Side-chain edits in an antibody Fv modelled against a VRR-NUC domain protein

The site on this VRR-NUC domain protein poses a problem of mixed chemistry. Nonpolar side chains on two helices and a strand lie among acidic and amide groups, so a binder must cover greasy surface while accommodating polar neighbours. All structures here are computed, and every effect on binding is a prediction drawn from them, not a measurement.

Target sequence: MAAQISALISEARLQQDIFTKHWNCYPDERKLLFSVNNNSHNKVKGAMMKSIGVVSGVSDLIYLNPRTVKPQFIELKIESGTQQDHQKDWQQLIESIGFDYYIARSVEDFNEITGLNIK

Starting Fv: VH: EVQLVESGGGLVQPGGSLKLSCAASGFTFKLEQLHWVRQASGKGLEWVGRIRNKFNGLATAYAASMRGRLTISRDDSKNTAFLQMNSLKSDDTAMYYCVINLDPTLGQWGQGTLVTVSS VL: DIVMTQSPLSLSVTPGEPASISCRSSQSLVYYDEYNLLEWYLQKPGQSPQPLIYLASNRVSGVPDRFSGSGSGTDFTLKIIRVEAEDAGTYYCMQTLNAPRTFGQGTRLEIK

Predicted structure:
């Protein structure tokens, strides 16, 4: 039963679930969790996409953690999902500068990463 | 305050095994990547391996000289990482450090634990 | 594995004089067409190593500005414009482009 339900959850549904629960559970933090419009599935349109600030591989969510005063970059994947090469590249870059990157596969993962308790 | 304390070093015969521990405190251990680095007496530093956090798949990587002979693991409930070493050779004699990334480098080192492989 | 080669392996410098340490990699350390994934560390006598420079040229917070890193691709340099007694120790470069991460063999700096 639980494994069956987990296998049916898509990344988009997971993202919606996390965002909605956070919105409802933490009204004072609503502007601190947000998504990035990521063109990870598009072939790069070269200079045009770059000229408006689109960066390939940026994580799905950013959480500005008010307790640590640090951003957390959170990529969402379903059980079978893997990182794309441009996501791995971006992860390596931001970690080399000292920023944190995590892959969350559930609401439980999100709560452990952020220290929140969304339900 | 951030602390890393290695233990489990000692004298062991060639072909033997040894398990080192790294006890961590003063930070959120479960969110950090942990490395092992060694230094033979009067010699340079050698990176041994690392383990990522569970939100990056607990992914491990090892130096070629140690591949197949060691396993890095972690127990986040005890804030502890481990280095299991097997089939030890005399040239494995070294000080072994556990190290975490700390913005953006290998910024926090323990004091080390000495491993001596000798007949 | 990427091989890191330092030179000189040892140098002795009068206080107040400059020091220069070279590091060469067996392949380019350029990542994402822009970033050189090379770090410098100092190990003072009897201490654990401490980071000095990341991304070839950026000083770690708290590192004095007399330390500077430069270079790109396969050739990198650490310079100390006026050596002080506390700078004595062994300097290591390390590449972070590929696992396994690899150190240079070290450069021992002595103060005359």
């Amino acid at each position: 039963m639980a494994a069956q339900i987990s296998a049916l959850i898509s990344e988009a549904r997971l993202q919606q679930d996390i965002f909605t629960k956070h919105w409802n559970c933490y009204p004072d933090e609503r502007k601190l969790l947000f998504s990035v419009n990521n063109n990870s599935h598009n072939k790069v349109k070269g200079a045009m996409m770059k000229s408006i600030g689109v960066v390939s591989g940026v994580s799905d969510l950013i959480y500005l953690n008010p307790r640590t005063v640090k951003p957390q970059f959170i990529e969402l994947k379903i059980e079978s999902g893997t990182q794309q090469d441009h996501q791995k590249d971006w992860q390596q870059l931001i970690e080399s500068i000292g920023f944190d990157y995590y892959i969350a596969r559930s609401v439980e993962d999100f709560n452990e990463i952020t220290g929140l308790n969304i339900k | 305050e951030v602390q890393l304390v290695e233990s489990g070093g000692g004298l062991v015969q060639p072909g033997g095994s040894l398990k080192l521990s790294c006890a961590a405190s003063g930070f959120t251990f479960k969110l950090e990547q942990l490395h092992w680095v060694r230094q033979a007496s009067g010699k340079g530093l050698e990176w041994v391996g690392r383990i990522r956090n569970k939100f990056n798949g607990l992914a491990t990587a090892y130096a070629a000289s140690m591949r197949g002979r060691l396993t890095i693991s972690r127990d986040d409930s005890k804030n502890t990482a481990f280095l299991q070493m097997n089939s030890l050779k005399s040239d494995d004699t070294a000080m072994y450090y556990c190290v975490i990334n700390l913005d953006p480098t290998l910024g926090q080192w323990g004091q080390g634990t000495l491993v001596t492989v000798s007949s | 594995d990427i091989v890191m080669t330092q030179s000189p392996l040892s140098l002795s410098v009068t206080p107040g004089e400059p020091a220069s340490i070279s590091c060469r990699s067996s392949q380019s350390l350029v990542y994402y067409d822009e970033y050189n994934l090379l770090e410098w560390y100092l190990q003072k006598p009897g201490q654990s190593p401490q980071p000095l420079i990341y991304l070839a040229s950026n000083r770690v917070s708290g590192v004095p500005d007399r330390f500077s890193g430069s270079g790109s691709g396969t050739d990198f340099t650490l310079k100390i414009i006026r050596v002080e007694a506390e700078d004595a120790g062994t300097y290591y470069c390390m590449q972070t482009l590929n696992a396994p991460r690899t150190f240079g063999q070290g450069t021992r700096l002595e103060i005359k």

Numbering is sequential along each chain. Residues labelled heavy or light belong to the binder, and other numbered residues to the target. Each candidate is built on and compared with the baseline, the best design so far.

Combining heavy F55Y, N56I and D103T is predicted to disfavor binding. In the baseline, heavy Phe55 packs against Tyr102, Asp109, Glu112 and Ile113 and forms a backbone hydrogen bond with Ile103. Heavy Asn56 hydrogen-bonds to Gln91 and the Tyr101 backbone, which an isoleucine side chain cannot do, and heavy Asp103 pairs with Lys70. The candidate cannot be placed reliably, and no single edit can be blamed.

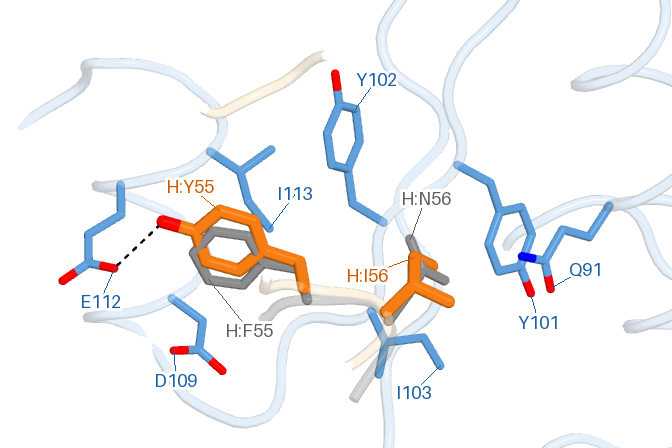
Heavy F55Y and N56I near target Gln91, Tyr102 and Ile113, with old side chains gray, new ones orange and target residues blue. These views use one predicted model apiece and draw its polar contacts as dashes; the text counts only contacts that most of the models share.

If heavy F55M, light Y31R and light Y32M are applied, predicted binding drops sharply. Three rings disappear: heavy Phe55, light Tyr31, which hydrogen-bonds to Asp89 and lies against Gln92, and light Tyr32, which touches Leu93. Flexible replacements may fit these surfaces less well, but the modelled complex is too uncertain to show it.

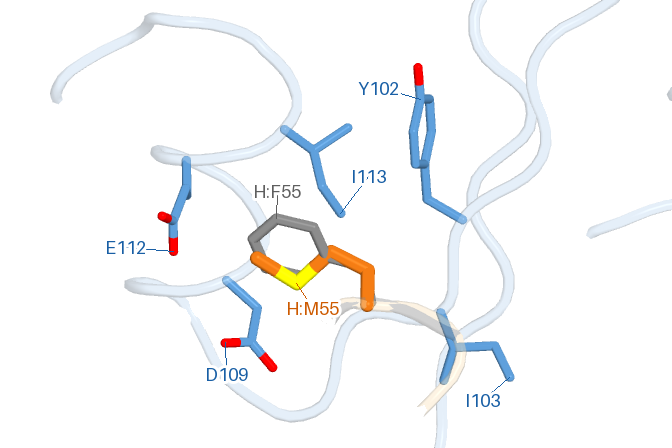
Heavy F55M beside target Tyr102, Asp109, Glu112 and Ile113.

The bottom line on heavy L31P is much poorer predicted binding. Heavy Leu31 rests on Tyr102, whereas the proline variant finds no dependable binding position. Proline shortens the nonpolar reach and restricts the backbone, and either could disturb this CDR-H1 contact.

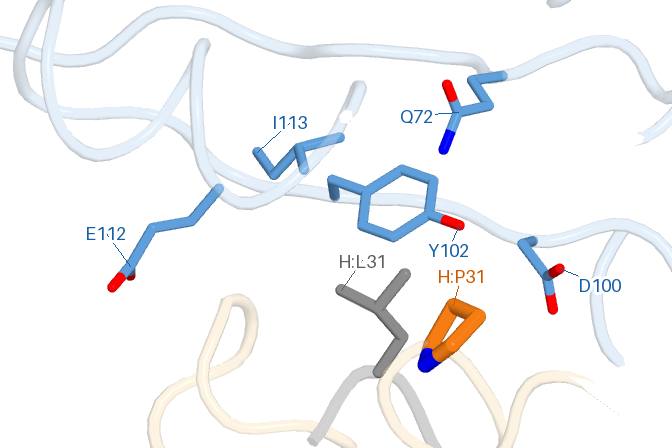
Heavy L31P near target Tyr102 and Ile113.

The computed outcome for heavy L34M, relative to the baseline, is a wash. Neither side chain maintains contact with the target. Contacts appear elsewhere, including heavy Leu31 with Ile113, without evident benefit, and the edit is not kept.

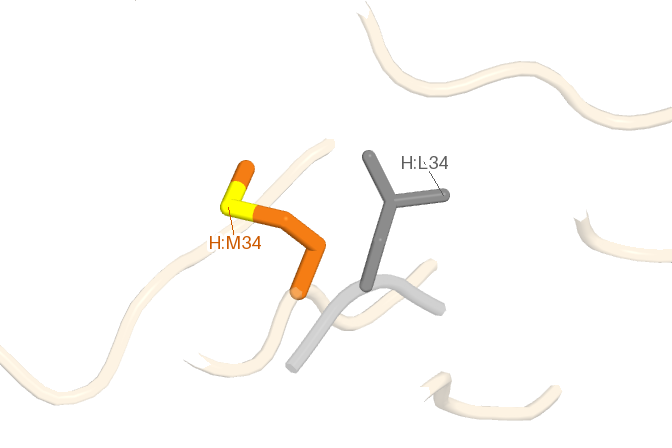
Heavy L34M, with no target residue close enough to draw.

Light L97S, in CDR-L3, has a neutral influence on predicted binding. Both residues hydrogen-bond to Gln92 through their backbone, which probably explains the tolerance. Neighbouring contacts shift, and leucine stays.

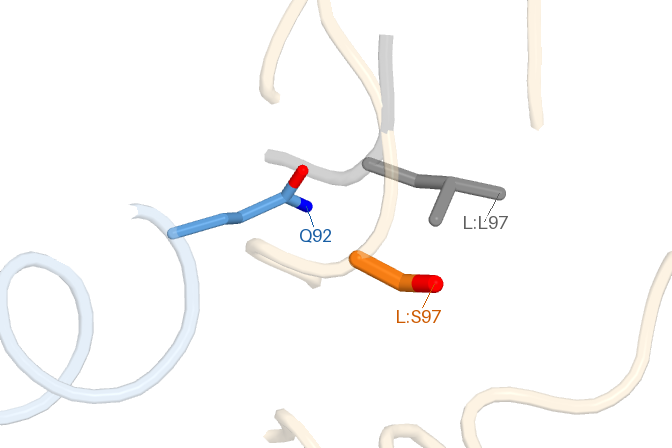
Light L97S beside target Gln92.

With heavy D103K, light Y35F and light T96A applied, binding is expected to go up. Heavy Lys103 exchanges the Lys70 salt bridge for one with Asp100 and lies against Glu95 and Gly98. Light Phe35 keeps Leu93 and adds Ile97, a nonpolar pair suited to a ring without a hydroxyl, while light residue 96 only grazes Gln92 either way. Heavy Pro104 gains Gly98, although heavy Arg52 loses its salt bridge to Glu95. The contributions cannot be separated, and all three edits enter the baseline.

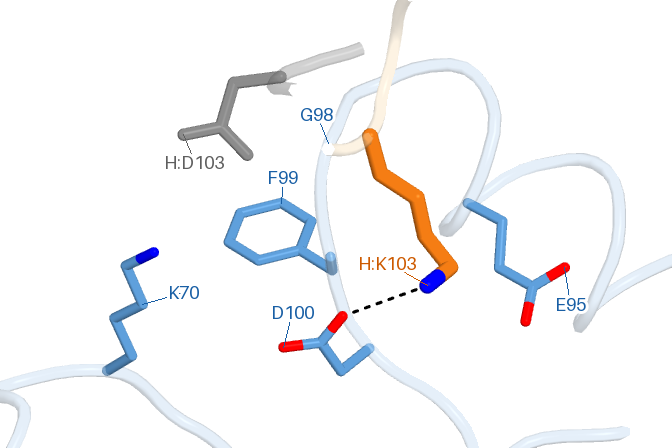
Heavy D103K among target Lys70, Glu95, Gly98 and Asp100.

For heavy F55Y, heavy N56Y and light L37Q, the bottom line is far poorer modelled binding. Light Leu37 only brushes Gln92 and Ser96, whereas the heavy edits alter the Phe55 ring and remove the Asn56 amide. Crowding by adjacent tyrosines is plausible, but no trustworthy complex emerges to confirm it.

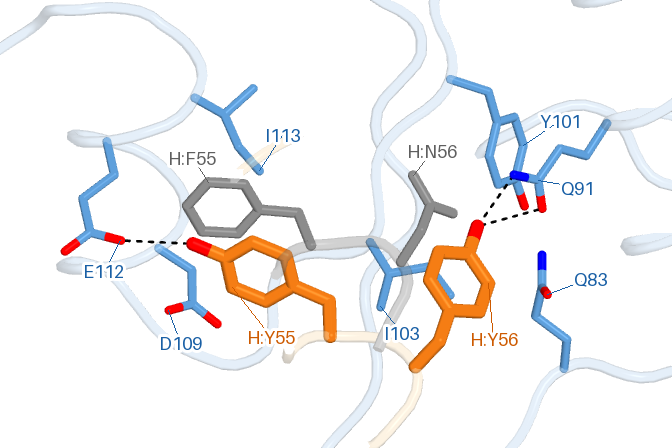
Heavy F55Y and N56Y near target Gln91, Tyr101, Ile103 and Ile113.

Against the baseline, the predicted outcome for heavy K103G, light Y31L and light Y32S is a gain. Glycine gives up the Asp100 salt bridge and barely meets Gly98. Light Leu31 loses the hydrogen bonds to Asp89 but still covers Gln92 and Leu93, and light Ser32 retains only a slight touch on Leu93. Meanwhile, heavy Arg52 recovers Glu95 and light Leu37 settles onto Ser96. Smaller side chains may let the loops seat better against this helix. All three edits are carried forward.

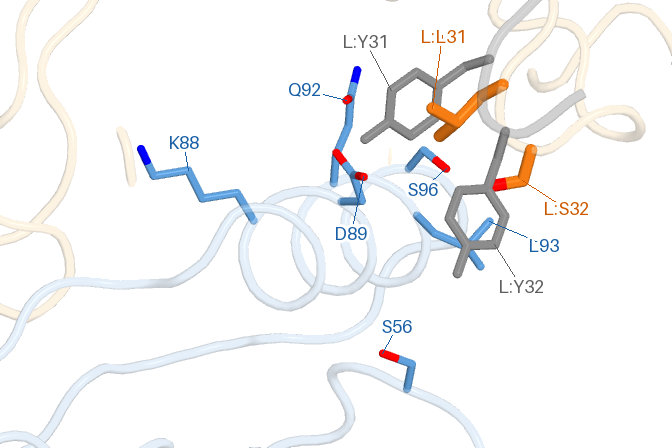
Light Y31L and Y32S facing target Asp89, Gln92 and Leu93.

Heavy N53M, K54S and F55Y, all within CDR-H2, strongly disfavor binding in the model. Heavy Asn53 ordinarily touches Tyr102, and heavy Lys54 pairs with Glu112, a charge interaction that serine cannot supply. The candidate's position is unresolved. F55Y has now appeared in three losses, though never alone.

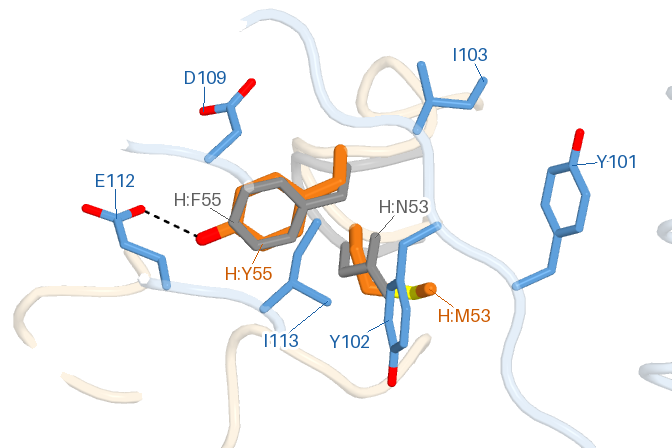
Heavy F55Y and N53M near target Tyr102, Glu112 and Ile113.

If heavy P104A is applied, predicted binding falls steeply. Proline packs against Ile97 and Gly98, where the helix ends, while alanine merely skims them and Ser96. Light Phe35 also loses Ile97, and heavy Glu32 approaches the like-charged Asp100. New backbone hydrogen bonds do not compensate, suggesting that proline supplies both nonpolar surface and a useful CDR-H3 shape.

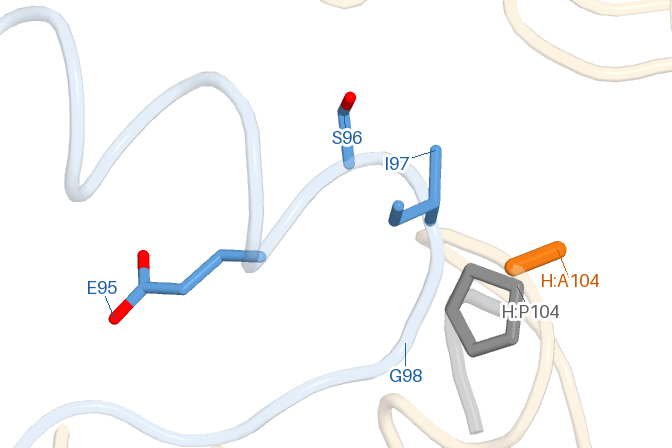
Heavy P104A beside target Ser96, Ile97 and Gly98.

The bottom line on light E34V is that predicted binding is unaffected. Neither glutamate nor valine engages the target consistently at this CDR-L1 position, and the baseline stands.

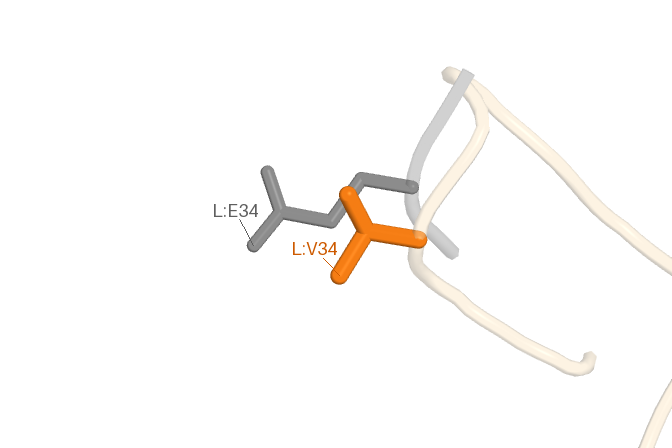
Light E34V, with no target residue within drawing range.

Compared with the baseline, heavy L31T, F55L and G103N give a large computed loss. Heavy Leu31 and Phe55 both cover Tyr102 and Ile113, so shrinking them together probably weakens one shared patch. The complex is too uncertain to assess this, or the effect of asparagine replacing the glycine near Gly98.

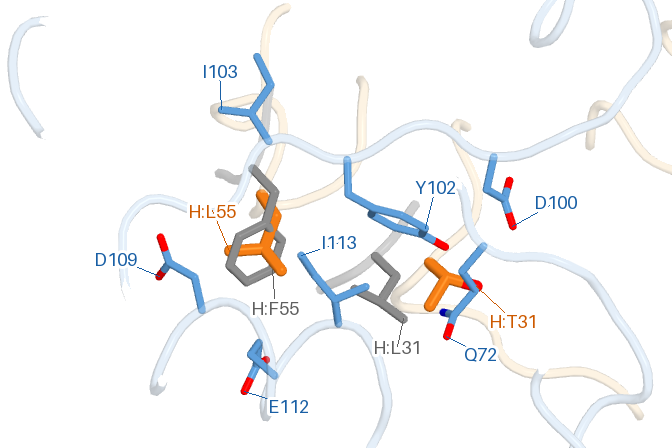
Heavy F55L and L31T around target Tyr102 and Ile113.

Heavy N53D, within CDR-H2, is predicted to favor binding. Aspartate lies against Tyr102 as asparagine does, and the heavy Leu31 backbone gains a hydrogen bond to that tyrosine. The same bond appears with light L97S and heavy P104A, however, so the contacts do not fully explain the gain. The edit joins the baseline.

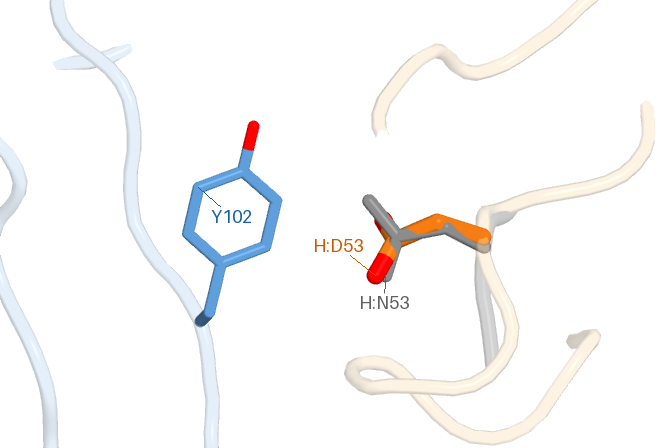
Heavy N53D against target Tyr102.

If heavy E32K, light F35Y and light N98Q are applied, binding is expected to stay flat. Heavy residue 32 and light residue 98 have no lasting target contact before or after, and either ring at light position 35 reaches Leu93. None of the edits is retained.

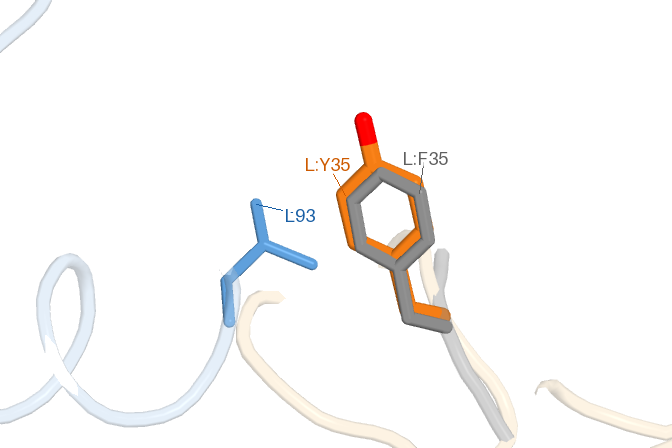
Light F35Y against target Leu93.

The bottom line on heavy P104A, retested with heavy Asp53 present, is poorer predicted binding. Packing on Ile97 and Gly98 again fades, and heavy Glu32 again nears Asp100. Heavy Lys30 also loses its salt bridge to Glu112, and light Leu37 its packing on Ser96. Proline remains.

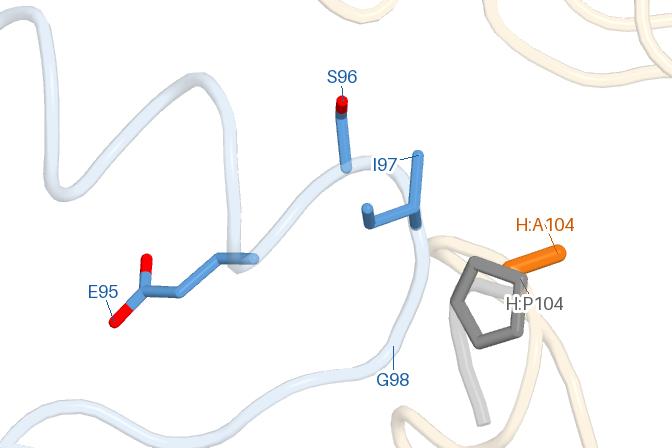
Heavy P104A near target Glu95, Ser96, Ile97 and Gly98.

The modelled outcome for light L37V, with the baseline as reference, is a wash. The shorter valine scarcely reaches Ser96, so leucine's packing there seems to contribute little. The baseline is unchanged.

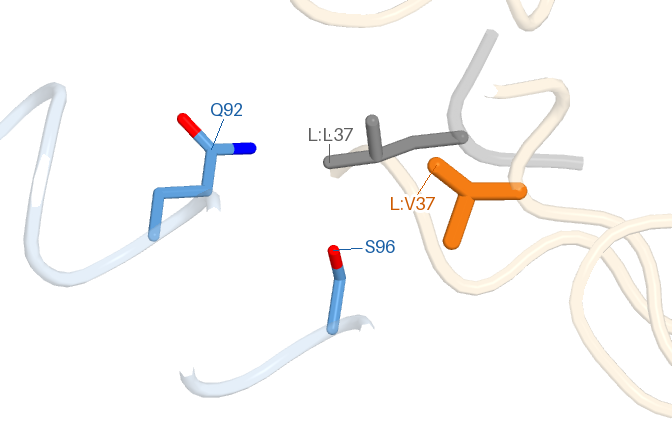
Light L37V near target Gln92 and Ser96.

Light F35Y alone has a neutral influence on computed binding. Both rings lie against Leu93, indicating that the hydroxyl matters little in this setting, and phenylalanine is kept.

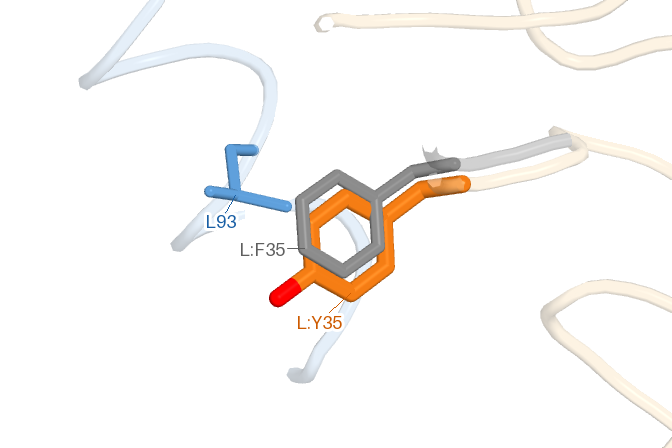
Light F35Y beside target Leu93.

The best design carries heavy N53D and D103G with light Y31L, Y32S, Y35F and T96A. It has a confidently modelled interface and is predicted to bind far better than the starting Fv.

Final Fv: VH: EVQLVESGGGLVQPGGSLKLSCAASGFTFKLEQLHWVRQASGKGLEWVGRIRDKFNGLATAYAASMRGRLTISRDDSKNTAFLQMNSLKSDDTAMYYCVINLGPTLGQWGQGTLVTVSS VL: DIVMTQSPLSLSVTPGEPASISCRSSQSLVLSDEFNLLEWYLQKPGQSPQPLIYLASNRVSGVPDRFSGSGSGTDFTLKIIRVEAEDAGTYYCMQALNAPRTFGQGTRLEIK

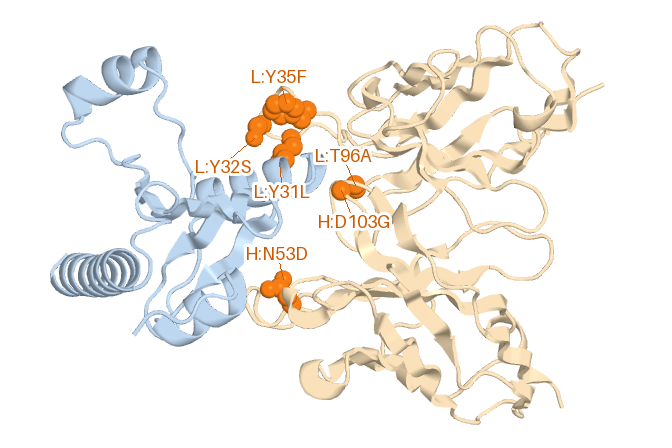
The final complex, with the target pale blue, the binder pale orange and side chains that differ from the start as orange spheres.

The predictions favor nonpolar cover on two patches. At Tyr102 and Ile113, this comes from heavy Leu31 and Phe55, with aspartate preferred to asparagine at heavy position 53. Along the helix from Gln92 to Ile97, it comes from heavy Pro104, light Leu31, light Leu55 and either tested ring at light position 35. Around these patches, the favored design pairs heavy Lys30 and Lys54 with Glu112 and heavy Arg52 with Glu95, and keeps the heavy Asn56 amide for Gln91 and Tyr101, although these polar residues are not tested singly. Small residues at heavy position 103 and light position 32 are favored as part of a group, while light positions 34, 37 and 97 tolerate the edits tried.

The clearest changes to avoid are proline at heavy position 31 and alanine at heavy position 104. Replacing heavy Phe55 or Asn56 also looks risky, since every such candidate is predicted to bind less well, though always with other edits present.